Designing an antibody against an acyl carrier protein

The target is an acyl carrier protein from Falseniella ignava, and the binder is an antibody Fv.

Target sequence: MNENSETYTVVRDMIVERFGVEEEKVAPSMTFDDLGADSLDVVELVMDIEDRFDIQFDDDRIGELNNIADAIDYIEELKGA

Starting design: VH: QVQLVQSGAEVKKPGSSVKVSCKASGGSFRYSAVSWVRQAPGQGLEWMGWIFPSKGDTNYAQKFQGRVIITADESSNTAYMELNSLKSEDTAVYYCAKSVLFYFPGISRPSPIIGLIWGQGTMVTVSS VL: DIVLTQTPLSLPVSLGDQASISCRSSQSLLNSNGDNVLHWYLQKPGQSPKLLIYKASRRLSGVPDRFSGSGSGTDFTLKISRVEAEDLGVYFCSQSLEYYPVTFGAGTKLELK

Folding the sequences together gives this model.
Amino acid sequence: MNENSETYTVVRDMIVERFGVEEEKVAPSMTFDDLGADSLDVVELVMDIEDRFDIQFDDDRIGELNNIADAIDYIEELKGA
Amino acid sequence: QVQLVQSGAEVKKPGSSVKVSCKASGGSFRYSAVSWVRQAPGQGLEWMGWIFPSKGDTNYAQKFQGRVIITADESSNTAYMELNSLKSEDTAVYYCAKSVLFYFPGISRPSPIIGLIWGQGTMVTVSS
Amino acid sequence: DIVLTQTPLSLPVSLGDQASISCRSSQSLLNSNGDNVLHWYLQKPGQSPKLLIYKASRRLSGVPDRFSGSGSGTDFTLKISRVEAEDLGVYFCSQSLEYYPVTFGAGTKLELK
């Protein structure tokens, strides 16, 4: 996962807006629990991502994501598909 | 893409039991809660209970406690609702509904249960 | 259990009308995250219910923008700015504040005059 990628930048900005965290504190290794997210917060973020990138996440694959880097990698996989 | 397909309509006598199945196709229940909701003819929706198949956790509405058993077989992506000691007022369409993602690794807080995907419904008629 | 009271129970309309449906909760539906855990479903004739709006105001992807949800705490409203034939059916509000039990309002039938 490339911290300077367009995908990372867009997702980081979404996280900043939704969770109110400082941009410089967002890192690829952050987990959803680090953000204080419950499962619905994650689902809502995923819906925003799906709309933004015009992709559709598989629920089973979402459930296996551990951190932001994993999410970015999955988004890139779906965009290349 | 995920579809929930329920077992067919049933006609039952008072005092008997019914077991309705709900199979996920094109996906699974792995990180979702499955609710059972019924609707008597011309009436509103009534939540019966739910299961989280990954852990087997269940909760039932008080009205159905002791009469309903909700189970799941994760290997076949199928959930079941069994209602015992049937009465004529149990005549209804029974729906299964898959929640938005409920609980998964890396998340310590479950979501509220929101029925995102619904099965087609199973008519259960209880008559003598 | 949390009781949801919908009004009206029947709402006759002409196509193109605005429609407004109310859902009042017996207790606040605002959770510790600041979310109103109130959802709206449409059940078209002969069909299963379908989710339209979650968390009071969030439109599910693919739901037309003529549908809007509002409200907080105990009082919630679903509005349809211009009713179309495909909007006819029964609208239910539902709450899932404490995860369970989930409860539903009695429904509002949107029907042609």

The target's site is largely helical, with acidic residues such as Asp38, Asp41 and Glu44 alongside nonpolar Leu40, Val43 and Met47. Numbering is sequential along each chain, following no antibody scheme. All structures and outcomes here are computed, not measured. Each step mutates the incumbent, the best design so far.

1. Is heavy-chain F102W with light-chain L60S predicted to gain affinity? Result: Yes, and the pair is carried forward. In CDR-L2, Leu60 has no stable contact, whereas serine hydrogen-bonds to target Glu44, plausibly a better match for a carboxylate. Trp102 in CDR-H3 keeps phenylalanine's backbone hydrogen bond to target Ser39. Light-chain Tyr54 also gains a hydrogen bond to target Arg18, and heavy-chain Gln1 reaches target Gln56.

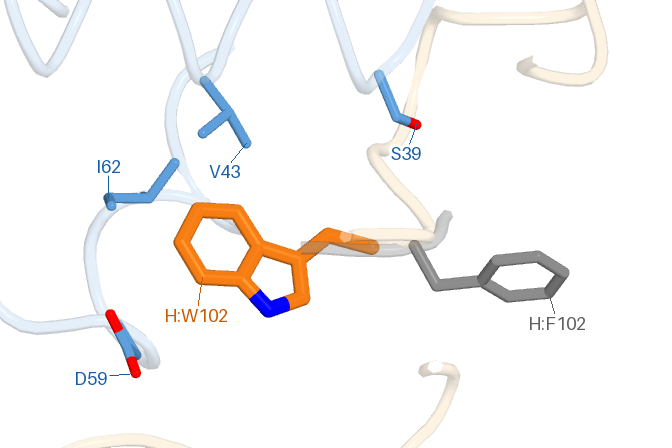
Heavy-chain F102W near target Ser39, Val43, Asp59 and Ile62, with the old side chain gray, the new one orange and target residues blue. Throughout, dashed lines are the polar contacts of just the one model drawn; some don't hold up in repeat predictions, and the text doesn't count them.

2. How does heavy-chain L101R with I114V stack up against the incumbent on predicted binding? Result: Ahead, so both stay. Leu101 has no lasting contact in the incumbent, while Arg101 hydrogen-bonds to target Ser39 and the backbone of Asp59. Valine, like isoleucine, rests against target Leu40, and the Gln1 contacts lapse. Arginine's long, positive side chain may suit this acidic surface, though neither mutation is tested alone.

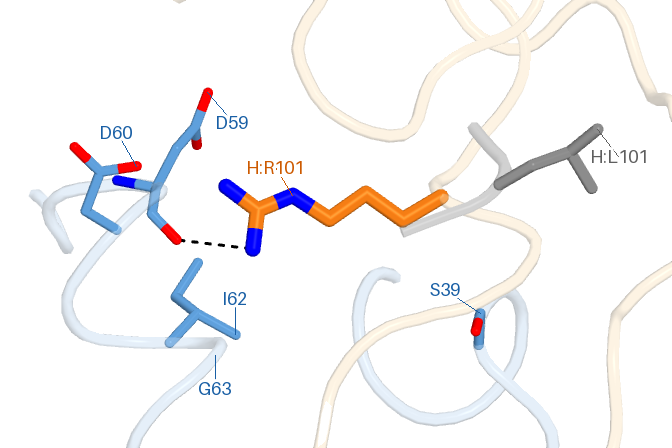
Heavy-chain L101R near target Ser39, Asp59 and Ile62.

3. Do heavy-chain R101P and R109F with light-chain Y54N weaken or strengthen modelled binding? Result: They weaken it greatly, and no reliable complex emerges. In the incumbent, Arg109 lies against target Gly36 and Asp38, while framework Tyr54 hydrogen-bonds to target Arg18 and Asp41 and packs against Leu40 and Glu44. Losing that ring along with both arginines' charges may be too much.

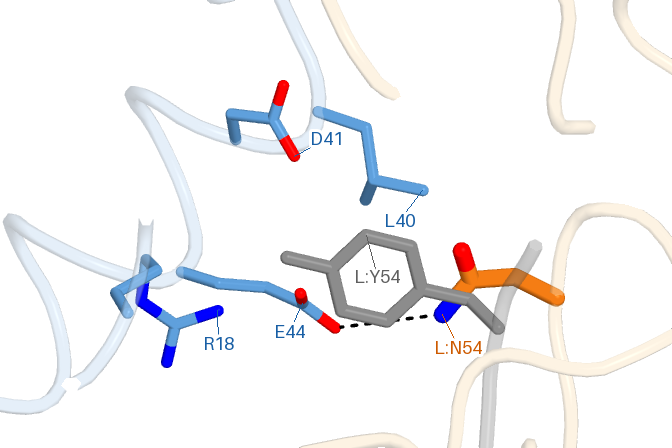
Light-chain Y54N with target Arg18, Leu40, Asp41 and Glu44.

4. Any predicted binding penalty from heavy-chain Y103S and G106S with light-chain S60I? Result: Yes, a penalty. Ile60 touches target Glu44 but cannot hydrogen-bond through its side chain. In CDR-H3, position 103 loses its backbone bond to target Ser39, as does Trp102. A bond from Ser106 to the target's Leu65 backbone and new packing by Trp102 apparently fail to compensate.

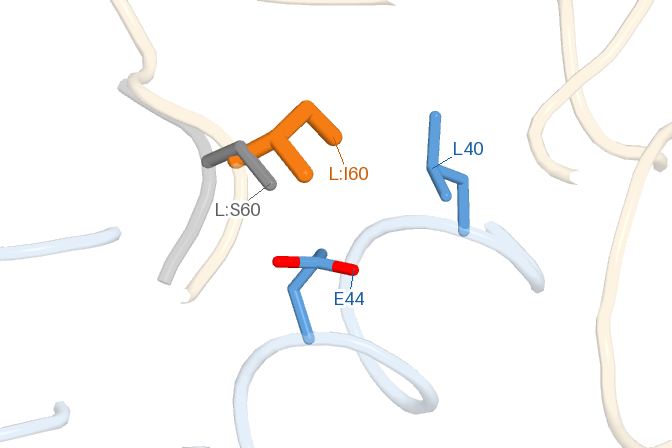
Light-chain S60I beside target Leu40 and Glu44.

5. Is heavy-chain G27S with light-chain Y54F expected to raise affinity? Result: No, it reduces affinity. Phenylalanine still packs against target Leu40 and Glu44 but, lacking the hydroxyl, loses the hydrogen bonds to Arg18 and Asp41. Ser27 in CDR-H1 only grazes target Asp59, so the missing hydroxyl is the likelier cause.

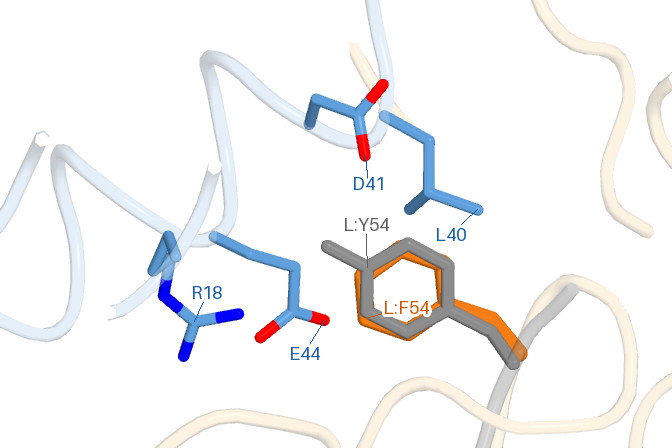
Light-chain Y54F with target Arg18, Leu40, Asp41 and Glu44.

6. Where does the heavy-chain V100D, P105N and R109N variant stand on computed binding? Result: Far behind the incumbent, with no dependable placement on the target. Val100 normally nestles against target Ser39, Leu40 and Val43, a mostly nonpolar spot where a carboxylate is probably costly. Removing Arg109's charge and the rigidity of the peripheral Pro105 may also contribute.

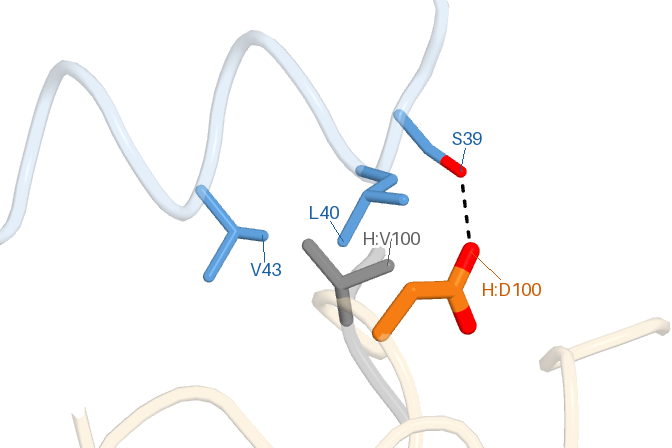
Heavy-chain V100D near target Ser39, Leu40 and Val43.

7. Do heavy-chain S54I, V100A and S111Q weaken or strengthen predicted binding? Result: They strengthen it, and all are retained. Ser111 merely packs against target Asp38, Ser39 and Leu40, whereas the longer glutamine hydrogen-bonds to Asp38 and, through backbone, to Ser39, a plausible source of the gain. Ala100 keeps only the contact with target Val43, and position 54 in CDR-H2 stays off the interface. Light-chain Lys55 gains packing against target Asp38, while heavy-chain Trp102 loses its Ser39 bond.

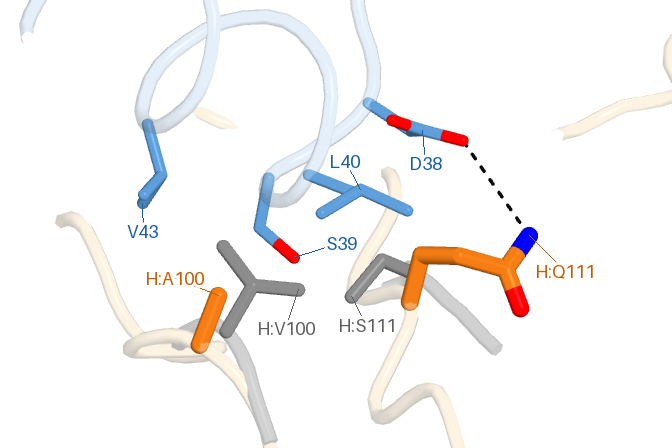
Heavy-chain S111Q and V100A with target Asp38, Ser39, Leu40 and Val43.

8. Any modelled binding penalty from heavy-chain S28N with L116P? Result: Yes, a large one. Leu116 in CDR-H3 makes a hydrophobic contact with target Met47 that proline does not, and proline may also distort the loop. Position 28 loses only a faint touch on target Asp59. Elsewhere, light-chain Tyr54 loses its bond to target Asp41.

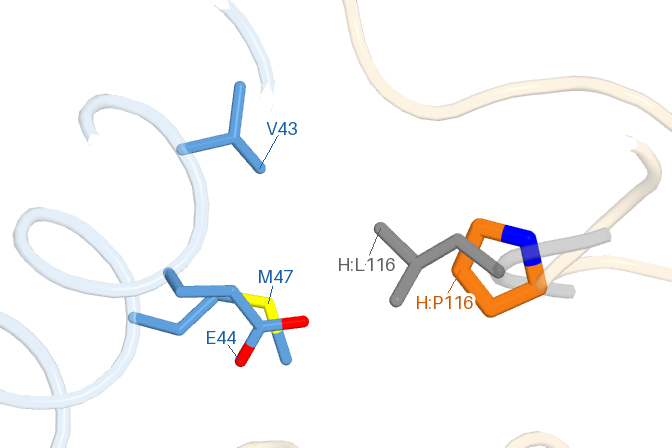
Heavy-chain L116P near target Val43, Glu44 and Met47.

9. Is heavy-chain S28K with light-chain S60I a predicted affinity gain? Result: No, affinity falls sharply. Lys28, like serine, only brushes target Asp59, forming no salt bridge, and Ile60 again forfeits the hydrogen bond to target Glu44. Light-chain Arg59 also loses its backbone bond to target Arg18. With new hydrogen bonds appearing elsewhere, the contacts only partly explain so large a drop.

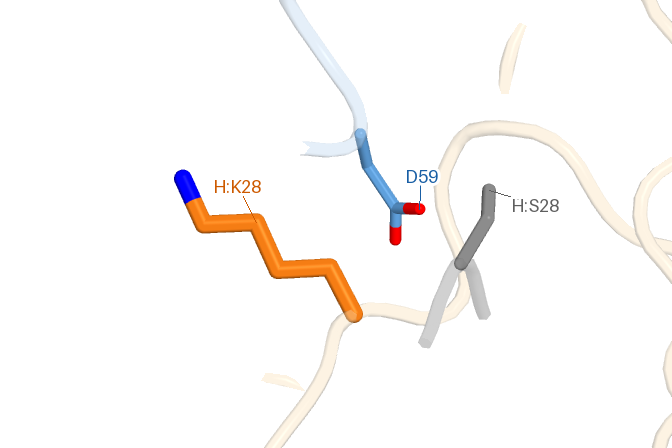
Heavy-chain S28K beside target Asp59.

10. How does heavy-chain R101P with light-chain K55R compare on expected binding? Result: It trails the incumbent. Arg101 by now forms a salt bridge with target Asp59, which uncharged proline cannot. Proline makes a backbone bond to target Ser39, but heavy-chain Arg109 and Gln111 lose theirs. Arg55 preserves lysine's salt bridges to target Asp38 and Asp41, so suspicion falls mainly on the proline.

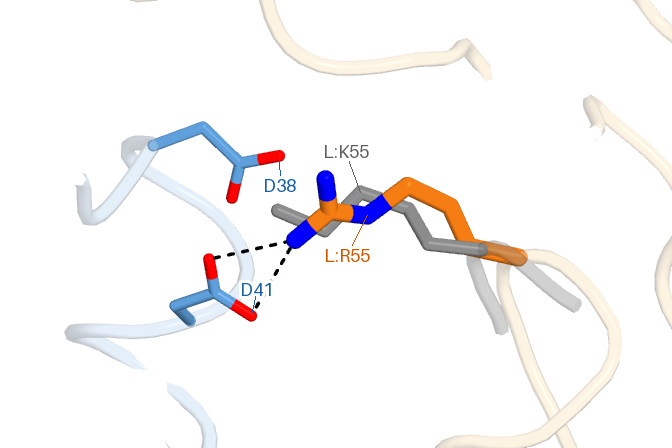
Light-chain K55R with target Asp38 and Asp41.

11. Do heavy-chain D57E and P112V weaken or strengthen computed binding? Result: They strengthen it, and this becomes the incumbent. Neither position 57 in CDR-H2 nor 112 in CDR-H3 holds a contact before or after, and light-chain Lys55 loses some packing against target Asp38. The contacts do not explain the gain.

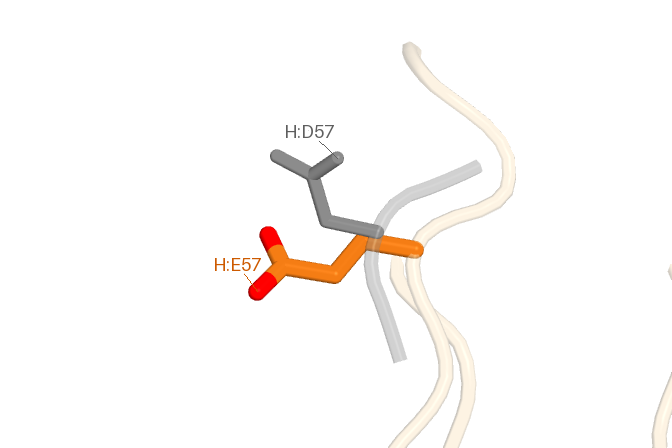
Heavy-chain D57E, with no target residue close enough to draw.

12. Any predicted penalty from heavy-chain A100V and P110A with light-chain R58K? Result: Yes, a severe one, leaving the binding geometry uncertain. In the incumbent, Ala100 meets target Val43, Pro110 skims Ser39, and Arg58 in CDR-L2 forms a salt bridge with Asp41. Valine is accommodated in earlier designs, so altered loop shape or the arginine's loss may matter more.

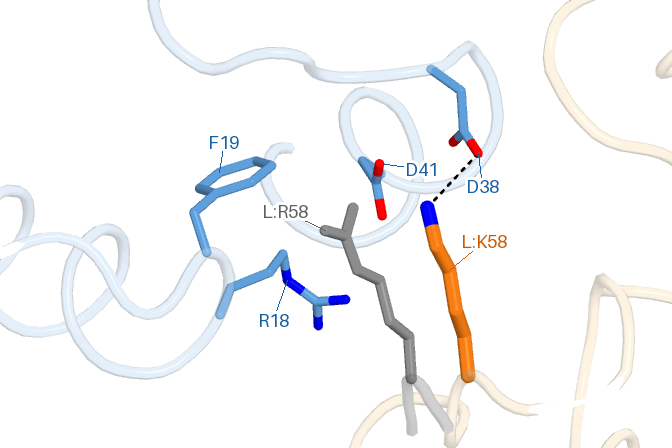
Light-chain R58K near target Arg18, Phe19, Asp38 and Asp41.

13. Is light-chain R58K with S61G modelled as an affinity gain? Result: No, affinity drops. Lysine keeps the salt bridge to target Asp41. Gly61 retains serine's backbone bond to target Glu44 but loses its packing against Met47 and hydrogen bonds to Asp48, suggesting that the small hydroxyl side chain is useful. Neighbouring Arg59 also loses its salt bridge to target Glu17.

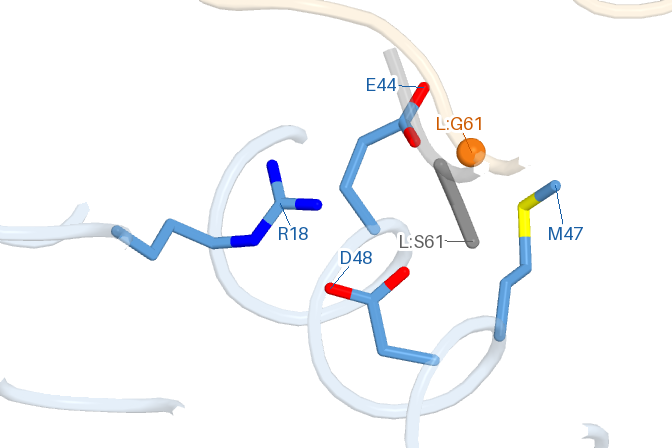
Light-chain S61G with target Arg18, Glu44, Met47 and Asp48.

14. How does heavy-chain L116S with light-chain R58K stack up on predicted binding? Result: Far behind. Lys58 again pairs with target Asp41, but small, polar Ser116 abandons target Met47. New hydrogen bonds from heavy-chain Tyr31 and Arg101 do not rescue it. Together with step 8, this suggests that leucine's hydrophobic contact matters.

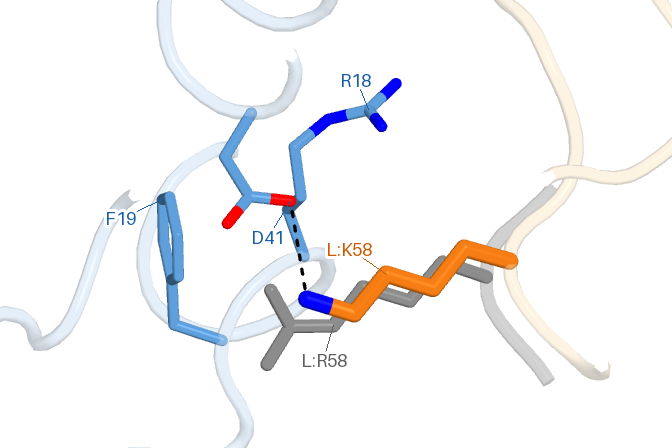
Light-chain R58K near target Arg18, Phe19 and Asp41.

15. Does heavy-chain F104M with light-chain R58K and S60Q weaken or strengthen expected binding? Result: It weakens it greatly, and no convincing arrangement is found. Phe104 in CDR-H3 normally covers target Ser39, Val42, Val43, Ile62 and Gly63, a patch that flexible methionine may fill less well. Glutamine may also be too long to reproduce Ser60's bond to target Glu44, though the effects cannot be separated.

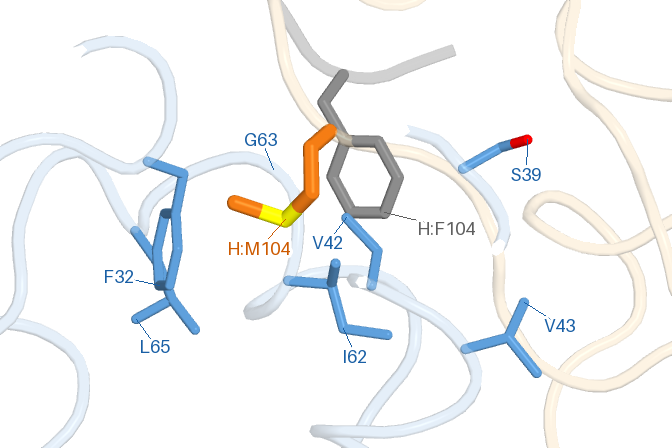
Heavy-chain F104M among target Phe32, Val42, Val43 and Ile62.

16. Any computed binding penalty from heavy-chain S108W with light-chain Y54A and S61A? Result: Yes, a heavy one, with no trustworthy docked structure. Each mutation removes a hydroxyl from a hydrogen-bonding residue: Ser108 partners target Asp33, Tyr54 partners Arg18 and Asp41, and Ser61 partners Asp48. Tryptophan's bulk may add crowding.

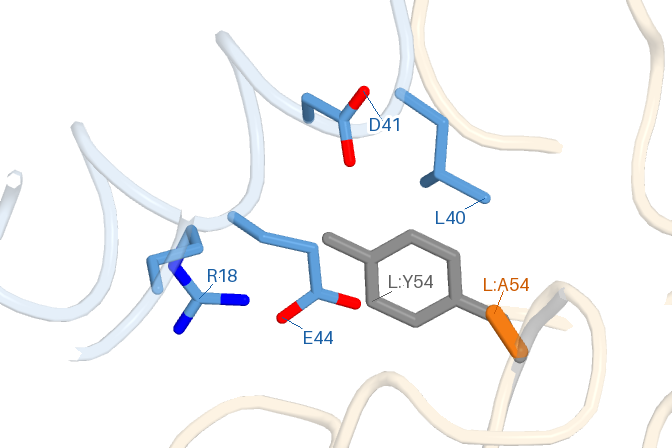
Light-chain Y54A, laid onto the earlier design's pose, with target Arg18, Leu40, Asp41 and Glu44.

17. Is heavy-chain S28N with light-chain Y54H predicted to improve affinity? Result: No, it reduces affinity steeply, although Asn28 gains a hydrogen bond to target Asp59. His54 touches target Leu40 and bonds to Glu44 but misses Arg18 and Asp41, probably because it is shorter than tyrosine. Heavy-chain Leu116 also shifts from target Met47 to Leu40.

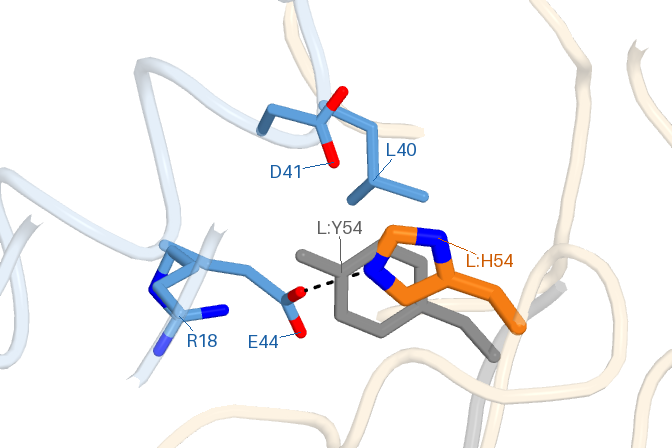
Light-chain Y54H with target Arg18, Leu40, Asp41 and Glu44.

18. How does heavy-chain S28A with I113A fare on modelled binding? Result: Behind the incumbent. Ile113 in CDR-H3 leans on target Leu40, which alanine seems too short to reach. Ala28 gives up only a marginal contact with target Asp59, making the lost hydrophobic packing the more plausible cause.

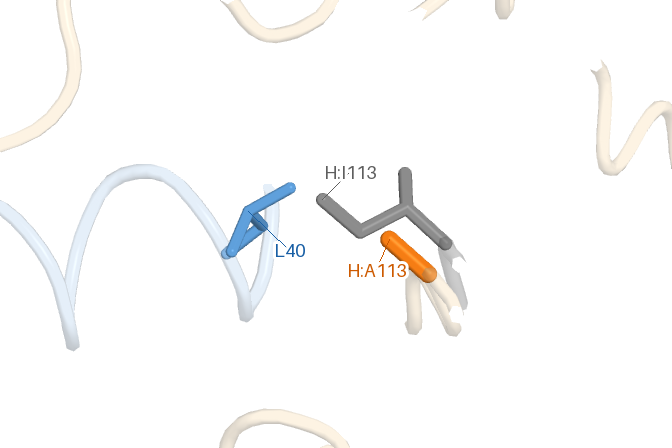
Heavy-chain I113A beside target Leu40.

The best design comes from step 11, with a confidently modelled interface and predicted binding far better than the start's. It carries heavy-chain S54I, D57E, V100A, L101R, F102W, S111Q, P112V and I114V, plus light-chain L60S.

Final design: VH: QVQLVQSGAEVKKPGSSVKVSCKASGGSFRYSAVSWVRQAPGQGLEWMGWIFPIKGETNYAQKFQGRVIITADESSNTAYMELNSLKSEDTAVYYCAKSARWYFPGISRPQVIVGLIWGQGTMVTVSS VL: DIVLTQTPLSLPVSLGDQASISCRSSQSLLNSNGDNVLHWYLQKPGQSPKLLIYKASRRSSGVPDRFSGSGSGTDFTLKISRVEAEDLGVYFCSQSLEYYPVTFGAGTKLELK

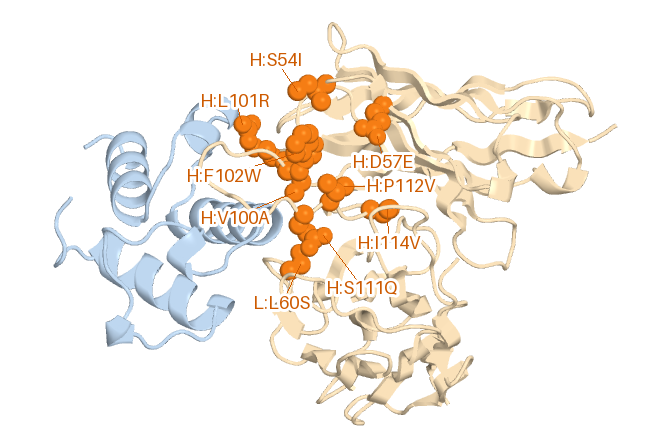
The final complex, with the target pale blue, the binder pale orange and side chains that differ from the start as orange spheres.

The predictions favor an interface carried by CDR-H3, CDR-L2 and the adjacent framework tyrosine. Nonpolar target patches suit hydrophobic heavy-chain residues: aromatic Phe104 over Val42, Val43 and Ile62, small Ala100 at Val43, Ile113 at Leu40 and Leu116 at Met47. Target carboxylates suit positive partners: heavy-chain Arg101 for Asp59 and Arg109 for Asp33, and light-chain Lys55 for Asp38 and Asp41, Arg58 for Asp41 and Arg59 for Glu17. Hydrogen bonds come from heavy-chain Ser108 and Gln111 and light-chain Tyr54, Ser60 and Ser61.

The predictions disfavor replacing light-chain Tyr54, removing those serine hydroxyls, shrinking heavy-chain Ile113 or Leu116, and putting an acid against the nonpolar patch. Every variant with light-chain R58K or a change at heavy-chain Ser28 also falls behind. Because mutations always come in groups, these preferences remain inferences.